Client: What surface of the target does this binder cover?

Consultant: The target is a TfoX N-terminal domain-containing protein from Leifsonia. The binder, an antibody Fv, covers a helix near the start of the chain, the loop after it and part of a helix near the far end.

Client: Here are the sequences, numbered sequentially along each chain.

Target: MLTVRERFDDIVAAFVGLPGVTPPIAAGPRRFGSDAVRVNGSVFCMISSGERFVVKLPAQRVDELIAASTGEPFRAGRKSPMRQWLVVTDTAPGIWEALAQEAYEFTAGERG

Starting design: VH: EVTLKESGPALVKPTQTLTLTCTFSGFSLSTIHTGVGWIRQPPGKALEWLANIWYNDKIYYNPSLKNRLTISKDTSKNQVVLTMTNMDPVDTATYYCARSYNGLLFVWGQGTMVTVSS VL: DIQMTQSPSSLSASVGDRVTITCLASEDINYYLAWYQQKPGKAPKLLIYAGAQLKSGVPSRFSGSGSGTDYTLTISSLQPEDFATYYCQQGNRSSSTFGGGTKVEIK

Computed backbone of the complex, before any changes:
Amino acid sequence: MLTVRERFDDIVAAFVGLPGVTPPIAAGPRRFGSDAVRVNGSVFCMISSGERFVVKLPAQRVDELIAASTGEPFRAGRKSPMRQWLVVTDTAPGIWEALAQEAYEFTAGERG
Amino acid sequence: EVTLKESGPALVKPTQTLTLTCTFSGFSLSTIHTGVGWIRQPPGKALEWLANIWYNDKIYYNPSLKNRLTISKDTSKNQVVLTMTNMDPVDTATYYCARSYNGLLFVWGQGTMVTVSS
Amino acid sequence: DIQMTQSPSSLSASVGDRVTITCLASEDINYYLAWYQQKPGKAPKLLIYAGAQLKSGVPSRFSGSGSGTDYTLTISSLQPEDFATYYCQQGNRSSSTFGGGTKVEIK
């Protein structure tokens, strides 16, 4: 089984060639944004401080995926979940890539 | 675990067609943004890219070799096949297949040595 | 086609040395660059992707830097297992070009 970090390497590699995508900040000490992939400056997927894969999706899509047991709420240390963010808990091959693609399209479609 | 393995003849005569098969496991070529590339390396020389085939059926060849190369895939068998026509002794090399994301080669096969001689 | 000029073609160094290898692209490649290590008789192994991303499992003494046309691989303190040939590579879905390689030898 690949670790979270190894699977995230695959995600970064898959998306850095797409329009508007920038890789995580690579050099120096680890800090906020060091584990995030961005499109047009906005984060669409990342590794959280708890070593979990997190994607940005429309709130309704997040609700559907939680109900389907594909993921769980992302709280980022808050009492209430952040409504447009999903912690991906499904480990099936290809799931991370599919959800990252949805997140990329959602975030790339936003005007910033 | 992702693995790739090259198979084919170790010896080919000049003018013959080389057929190499890449058999892989741990991923599918139907996975979005993934691909398989072929690279060769003549003994003691630098790496040379040959061809890529992608999840969406797009195919690209090294322009200097494109008239000699054909690549195809069988997603159900987890295989990619490369053929190279009109082999010459200068084509003697180790041939690798590798999993690619956007042209970057994340996991390589062990390589297969192909010698072209009479 | 994009050309990759890798330098030096070879260098001699001692254990503990800081080693720097450069790649110059003929046009802006916008981080679409990888660094590979190859030992004799072995397949290349990915070290750095997307310009500066360290592949999981690669020792932290390896780092990548640069942007645009100029990219650098640095080994901060050379170890015995680092004597190998290193290649840079630009690549996208439609094309790929390798540098000529840098052989790092024991001094």
């Amino acid at each position: 089984m690949l670790t979270v970090r190894e699977r995230f390497d695959d995600i970064v590699a898959a998306f850095v060639g797409l329009p508007g995508v920038t890789p995580p900040i690579a050099a120096g000490p680890r800090r906020f944004g060091s584990d995030a992939v961005r499109v047009n400056g906005s984060v669409f997927c990342m590794i959280s401080s708890g070593e979990r894969f997190v994607v940005k999706l429309p709130a309704q899509r997040v609700d559907e995926l939680i109900a389907a047991s594909t993921g769980e709420p992302f709280r980022a240390g808050r009492k209430s979940p952040m409504r447009q963010w999903l912690v991906v808990t499904d480990t099936a091959p290809g799931i991370w890539e599919a959800l990252a693609q949805e997140a990329y399209e959602f975030t790339a479609g936003e005007r910033g | 675990e992702v693995t790739l393995k090259e198979s084919g003849p170790a010896l080919v005569k000049p003018t013959q067609t080389l057929t190499l098969t890449c058999t892989f496991s741990g991923f599918s070529l139907s996975t979005i943004h993934t691909g398989v590339g072929w690279i060769r390396q003549p003994p003691g020389k630098a790496l040379e890219w040959l061809a890529n085939i992608w999840y969406n059926d797009k195919i690209y060849y090294n322009p200097s070799l494109k008239n000699r190369l054909t690549i195809s895939k069988d997603t159900s068998k987890n295989q990619v096949v490369l053929t190279m026509t009109n082999m010459d002794p200068v084509d003697t090399a180790t041939y690798y297949c590798a999993r690619s994301y956007n042209g970057l080669l994340f996991v390589w096969g062990q390589g297969t040595m192909v010698t072209v001689s009479s | 086609d994009i050309q990759m000029t890798q330098s030096p073609s070879s260098l001699s160094a001692s254990v503990g040395d800081r080693v720097t290898i450069t790649c110059l692209a003929s046009e802006d490649i916008n981080y679409y660059l990888a660094w590979y290590q190859q030992k004799p008789g072995k397949a290349p192994k990915l070290l750095i992707y997307a310009g500066a991303q360290l592949k999981s499992g690669v020792p932290s003494r390896f780092s990548g830097s640069g942007s645009g046309t100029d990219y650098t691989l640095t080994i901060s303190s050379l170890q015995p297992e680092d004597f190998a040939t290193y290649y840079c590579q630009q690549g996208n879905r439609s094309s790929s070009t390798f540098g000529g390689g840098t052989k790092v030898e024991i001094k």

How should I read the comparisons?

Consultant: All structures and shifts in binding here come from computation, not from experiment. Each round is built on the best design so far and compared with it.

Client: The first round is light Y to R at position 32, in CDR-L1. What happens?

Consultant: Predicted affinity stays about level. The tyrosine hydrogen-bonds to the backbone of target V16 and rests against G17, while arginine only grazes G17. Those contacts seem dispensable, and the starting design stays.

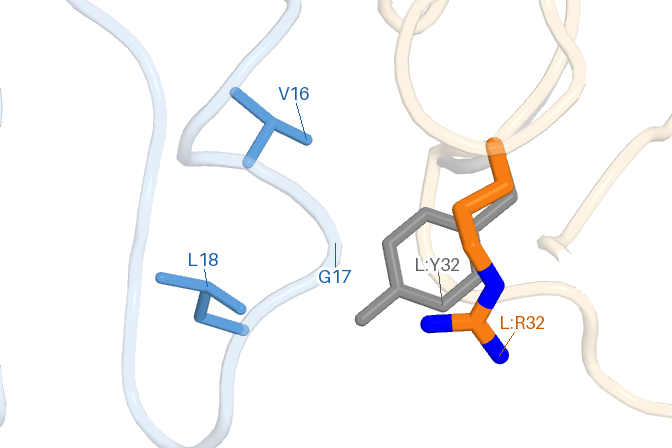
Light Y to R at position 32, with the old side chain gray, the new one orange and target V16, G17 and L18 blue. Throughout, dashed lines are the polar contacts of just the one model drawn; only those that persist from model to model count as bonds in the text.

Client: What about light R to V at position 93, in CDR-L3?

Consultant: The modelled interface is no better or worse. Arginine only brushes target A14 and L18, and valine makes no lasting contact, so there is apparently little to lose. Light R93 remains.

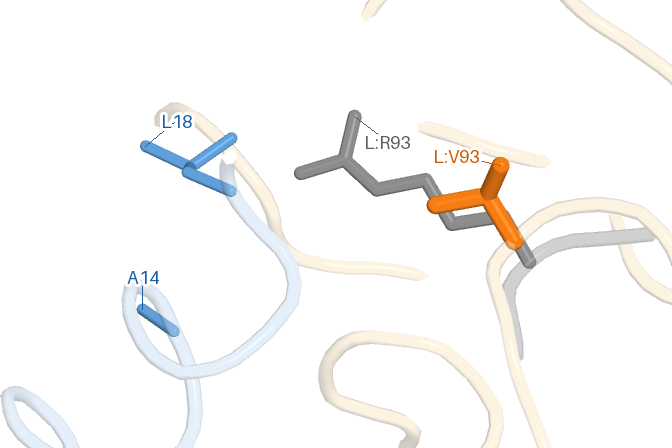
Light R to V at position 93, near target A14 and L18.

Client: And two CDR-H3 mutations together, heavy Y to N at position 101 and F to L at position 106?

Consultant: The pair is predicted to strengthen binding, and both are carried forward. Heavy Y101 lies against target D10, A13 and A14; asparagine keeps the alanine contacts and hydrogen-bonds to the backbone of D10. Leucine retains the phenylalanine's contact with target A13 but leaves D9, and heavy L104 now reaches A13 too. Smaller side chains may let the loop settle closer to the helix, though neither mutation can be credited alone.

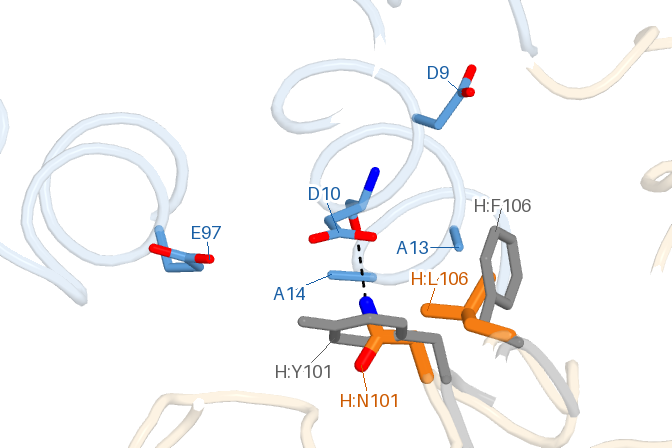
Heavy Y to N at position 101 and F to L at position 106, with target D9, D10, A13 and A14.

Client: What does heavy L to M at position 106 do?

Consultant: Predicted affinity rises, making this the best design so far. Leucine touches target A13, whereas methionine spans both D9 and A13, perhaps because its flexible, unbranched chain follows the helix better. Elsewhere, heavy R99 gains a salt bridge to target E97, heavy N102 meets target A14 and light Y49 meets target A13, while light Q53 loses its packing against target P24.

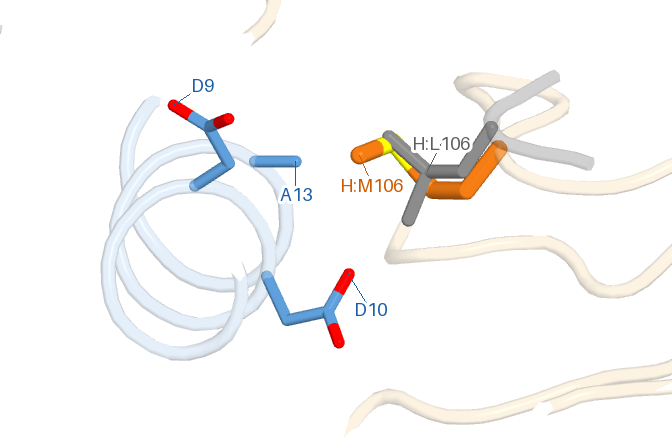
Heavy L to M at position 106, beside target D9, D10 and A13.

Client: In CDR-L2, how do light L to R at position 54 and S to H at position 56 fare?

Consultant: They leave predicted binding much as it is and are not kept. Either residue at light position 54 scarcely reaches target D9. Histidine preserves the serine's backbone hydrogen bond to target D9 and its contact with E6, but trades the side-chain bond to D9 for contact with R5. The bridge from heavy R99 to target E97 also goes.

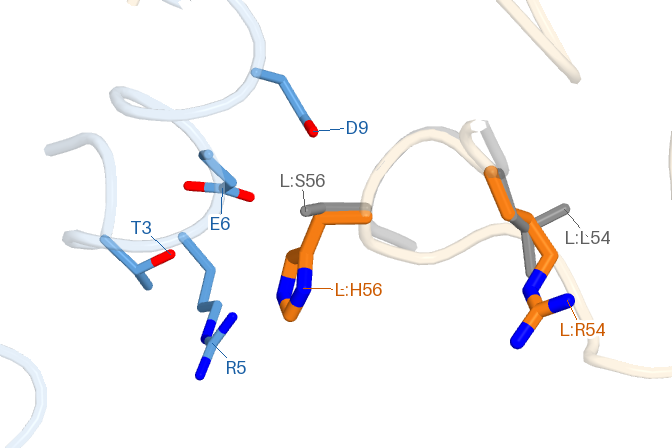
Light L to R at position 54 and S to H at position 56, with target R5, E6 and D9.

Client: What about heavy R to E at position 99, in CDR-H3, with light S to R at position 56?

Consultant: This variant is expected to be a weaker binder, so both are dropped. Heavy R99 forms salt bridges with target D10 and E97, while glutamate finds no stable partner. Light R56 still touches target E6 but lacks the serine's hydrogen bonds to D9. New CDR-L1 contacts with target V21 and P23 do not make up the difference. Placing a negative charge near acidic residues is a plausible cause, but the two mutations are not separated.

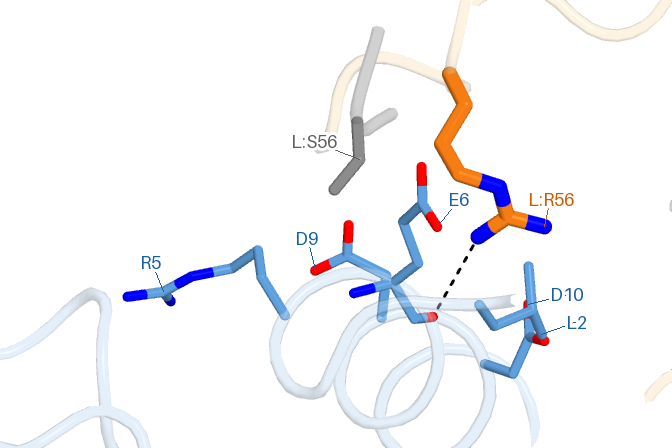
Light S to R at position 56, with target R5, E6, D9 and D10.

Client: How about light Y to K at position 49, in the framework?

Consultant: Predicted affinity falls sharply, and lysine is rejected. Tyrosine hydrogen-bonds to target D9 and lies across D9, V12 and A13. Lysine still touches D9 and V12, and even forms a salt bridge with D9, but loses A13. Probably a thin, charged side chain covers this partly nonpolar patch poorly, and the salt bridge cannot repay the cost of taking that charge out of water.

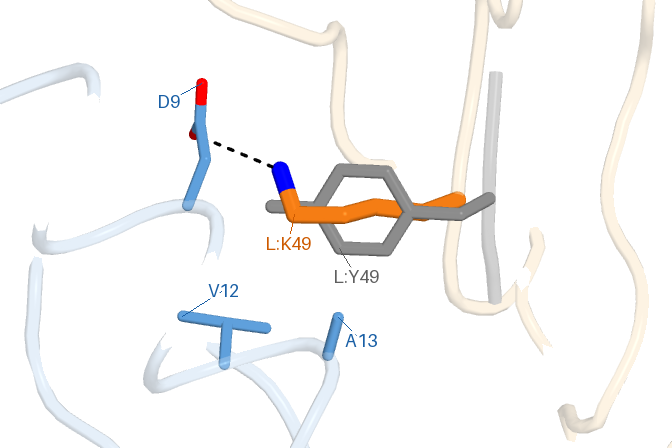
Light Y to K at position 49, against target D9, V12 and A13.

Client: And light A to S at position 52, in CDR-L2?

Consultant: By the model, it is about as likely to bind, so alanine stays. Alanine just skims target A26, and serine has no persistent contact. Heavy R99 again loses its bridge to target E97, which suggests that this pairing matters little.

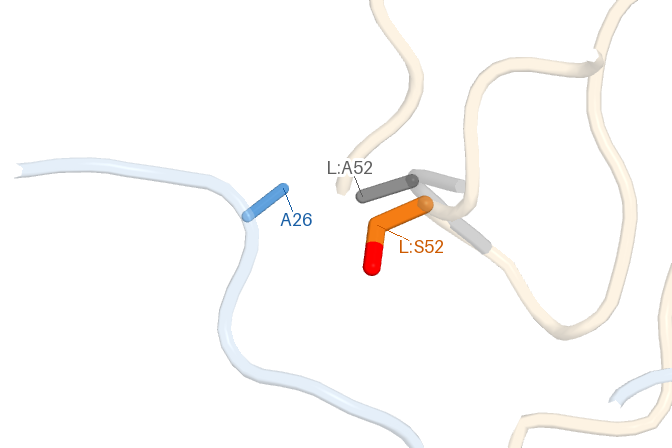
Light A to S at position 52, near target A26.

Client: The next round pairs heavy I to F at position 32, in CDR-H1, with light Q to R at position 53, in CDR-L2. The result?

Consultant: Predicted affinity hardly moves, and neither is adopted. Phenylalanine adds target A98 to the isoleucine's contacts with E97 and Q101. Arginine gives up the glutamine's contact with target P23 and its bond to the P24 backbone, instead lying against F8, V12 and P24 and forming a salt bridge with D9. The contacts do not explain why these additions bring no gain.

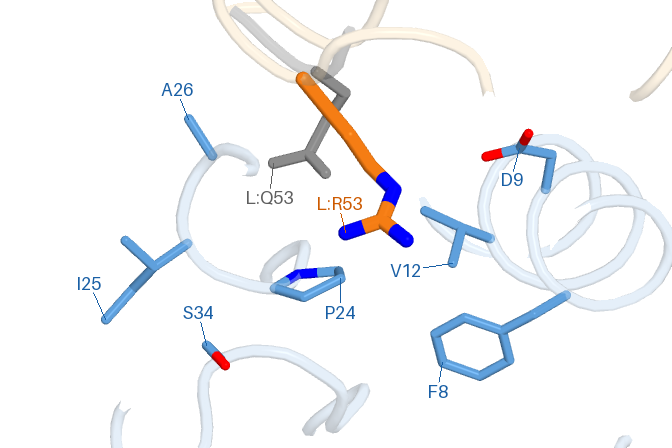
Light Q to R at position 53, among target F8, D9, V12 and P24.

Client: What of heavy I to V at position 32 with light R to K at position 93?

Consultant: The modelled interface holds steady, and the best design so far stands. Valine reaches target E97 and Q101 just as isoleucine does, and lysine loses only the arginine's glancing touch on target L18.

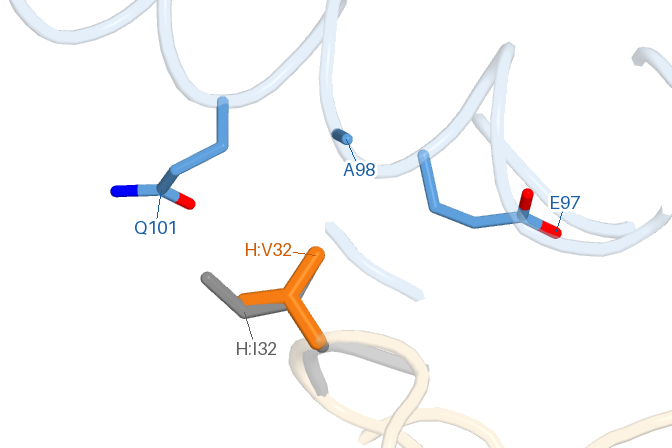
Heavy I to V at position 32, with target E97, A98 and Q101.

Client: And heavy I to F at position 32 with heavy N to L at position 101?

Consultant: That combination is predicted to weaken binding and is set aside. Phenylalanine here touches target A98 and Q101 but leaves E97. Leucine sits against target D10, A13 and A14, yet its side chain cannot make the asparagine's hydrogen bond to the D10 backbone. Heavy M106 and light Y49 also lose some contact with that helix. I suspect the missing bond, which tyrosine there also lacks, although no round isolates it.

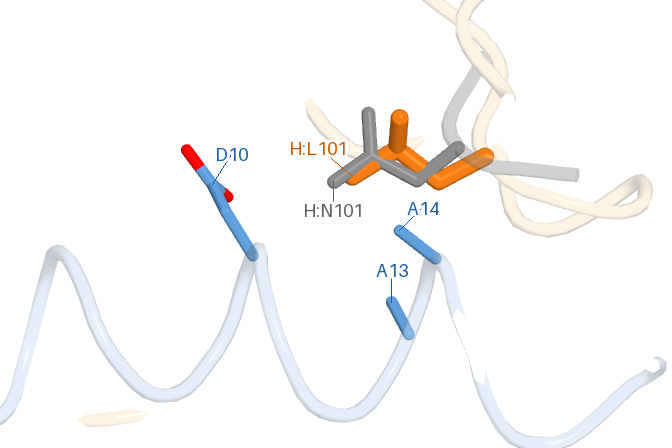
Heavy N to L at position 101, beside target D10, A13 and A14.

Client: What happens with light Y to F at position 49?

Consultant: The modelled interface improves, and this becomes the best design so far. Removing the hydroxyl ends the hydrogen bond to target D9, but the ring still covers D9, V12 and A13. Taken with the lysine result, this suggests that the site prefers a nonpolar ring to a polar partner for D9.

Shifts elsewhere may contribute. Heavy N101 gains a hydrogen bond to target D10, light N30 bonds to the backbone of target V21, and light Y31 replaces light Q53 against target P23. Meanwhile, heavy R99 lets go of target E97, and heavy M106 of target D9.

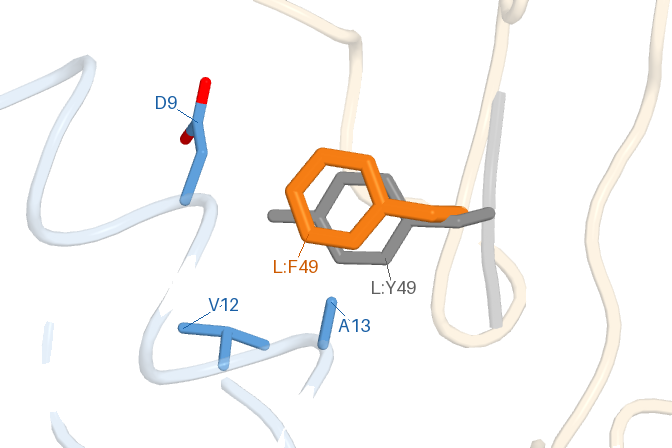
Light Y to F at position 49, against target D9, V12 and A13.

Client: Back in CDR-H3, what about heavy N to D at position 102?

Consultant: The design is far less likely to bind, by the model, so asparagine stays. Both residues touch target A14, but the hydrogen bond to its backbone gives way to one with the backbone of G17. Heavy N101 also loses its new bond to target D10. Aspartate has nearly the same shape but cannot donate a side-chain hydrogen bond, and its charge probably sits badly among the carbonyl oxygens at the helix's end.

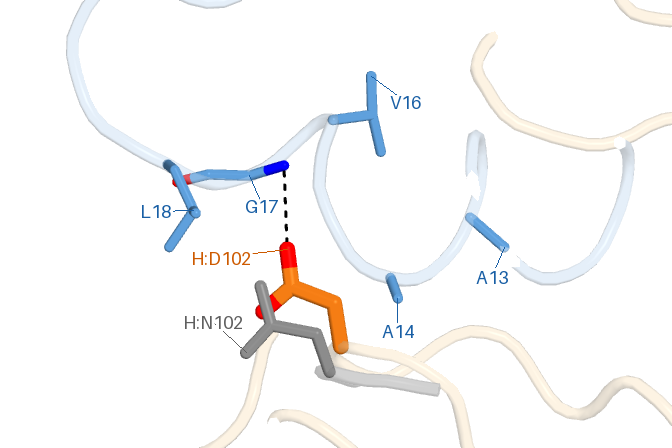
Heavy N to D at position 102, with target A13, A14, V16 and G17.

Client: How does light Q to Y at position 53 do?

Consultant: It is expected to bind about equally well and is not carried forward. Tyrosine keeps contact with target P24, adds V12, and hydrogen-bonds to D9 in place of the P24 backbone. Heavy N101, heavy N102 and light N30 all lose some contact, so gains and losses may cancel.

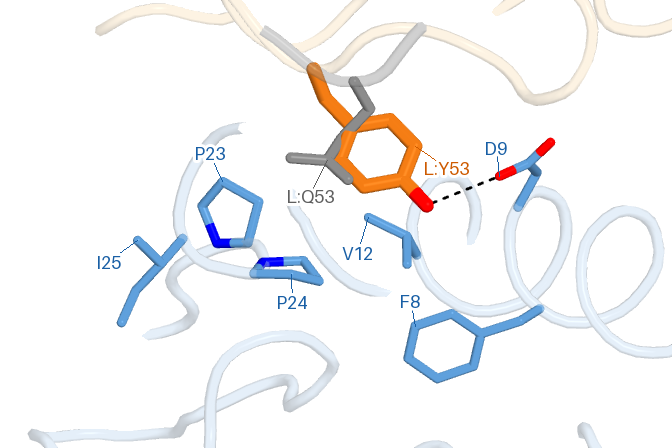
Light Q to Y at position 53, with target D9, V12, P23 and P24.

Client: How does heavy I to L at position 32 fare?

Consultant: No real change in binding is predicted. Leucine meets target E97 and Q101 as isoleucine does, so the branching seems unimportant, and isoleucine stays.

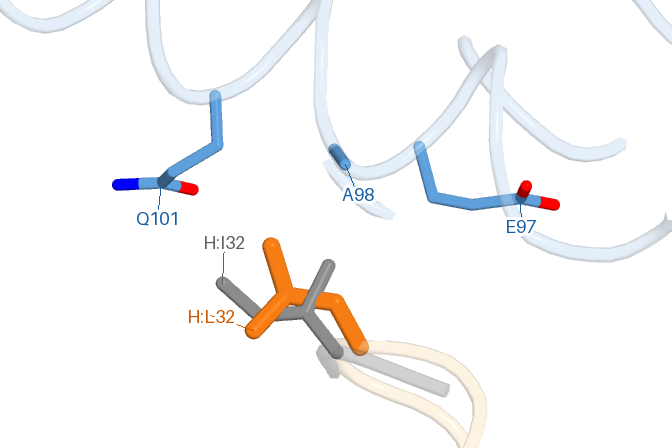
Heavy I to L at position 32, with target E97, A98 and Q101.

Client: What does light Y to R at position 32 do on this background?

Consultant: Again, predicted affinity is essentially unchanged, and tyrosine remains. This time arginine keeps the contacts with target V16 and G17 and adds hydrogen bonds to the backbone of A13 and V16, while light K55 bridges to target D9. Hydrogen bonds lost by heavy N101 and light N30 may offset these. Arginine thus matches tyrosine whether it grazes the target or bonds to its backbone, which suggests a tolerant position.

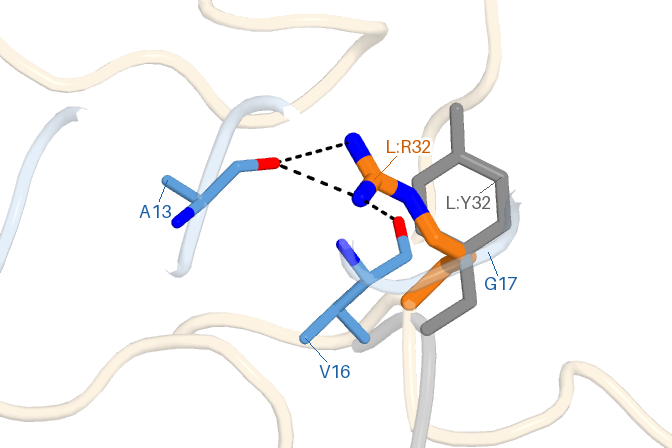
Light Y to R at position 32, with target A13, V16 and G17.

Client: And heavy I to V at position 32 by itself?

Consultant: The modelled interface is comparable, and isoleucine is retained. The shorter valine keeps target E97 and loses Q101 at no evident cost.

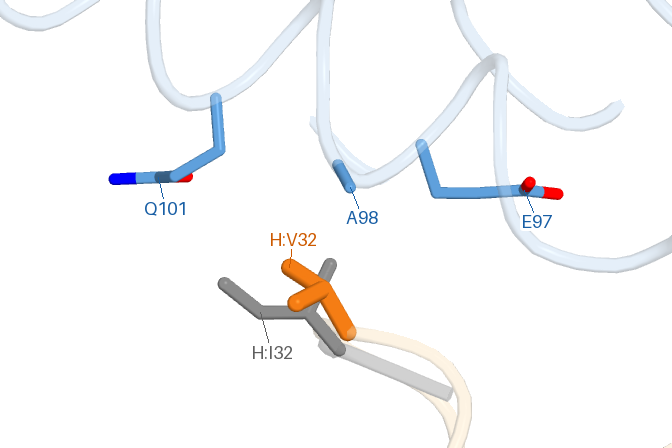
Heavy I to V at position 32, near target E97, A98 and Q101.

Client: Which design comes out best overall?

Consultant: The one with heavy Y to N at position 101, heavy F to M at position 106 and light Y to F at position 49. It is expected to be a far stronger binder than the start, and its interface is modelled with confidence.

Final design: VH: EVTLKESGPALVKPTQTLTLTCTFSGFSLSTIHTGVGWIRQPPGKALEWLANIWYNDKIYYNPSLKNRLTISKDTSKNQVVLTMTNMDPVDTATYYCARSNNGLLMVWGQGTMVTVSS VL: DIQMTQSPSSLSASVGDRVTITCLASEDINYYLAWYQQKPGKAPKLLIFAGAQLKSGVPSRFSGSGSGTDYTLTISSLQPEDFATYYCQQGNRSSSTFGGGTKVEIK

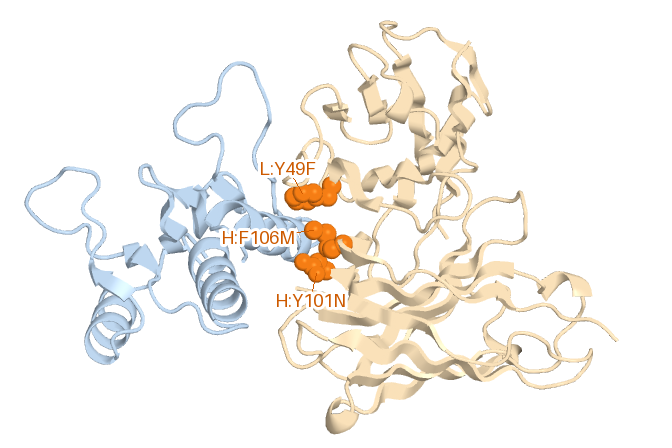
The whole final complex, with the target pale blue, the binder pale orange and side chains that differ from the start as orange spheres.

Client: What does this target want from a binder?

Consultant: The predictions favor close coverage of the target helix from D9 to A14. That means a nonpolar ring at light position 49, a flexible methionine at heavy position 106, and asparagines at heavy positions 101 and 102 to bond with the target backbone. They also support keeping heavy R99 opposite target D10 and light S56 beside target D9, though that evidence comes from a paired mutation.

Heavy position 32 and light positions 32, 52, 53 and 93 appear tolerant, and extra contacts there bring no predicted gain. Above all, the predictions argue against lysine at light position 49 and aspartate at heavy position 102, even though each makes a new polar contact.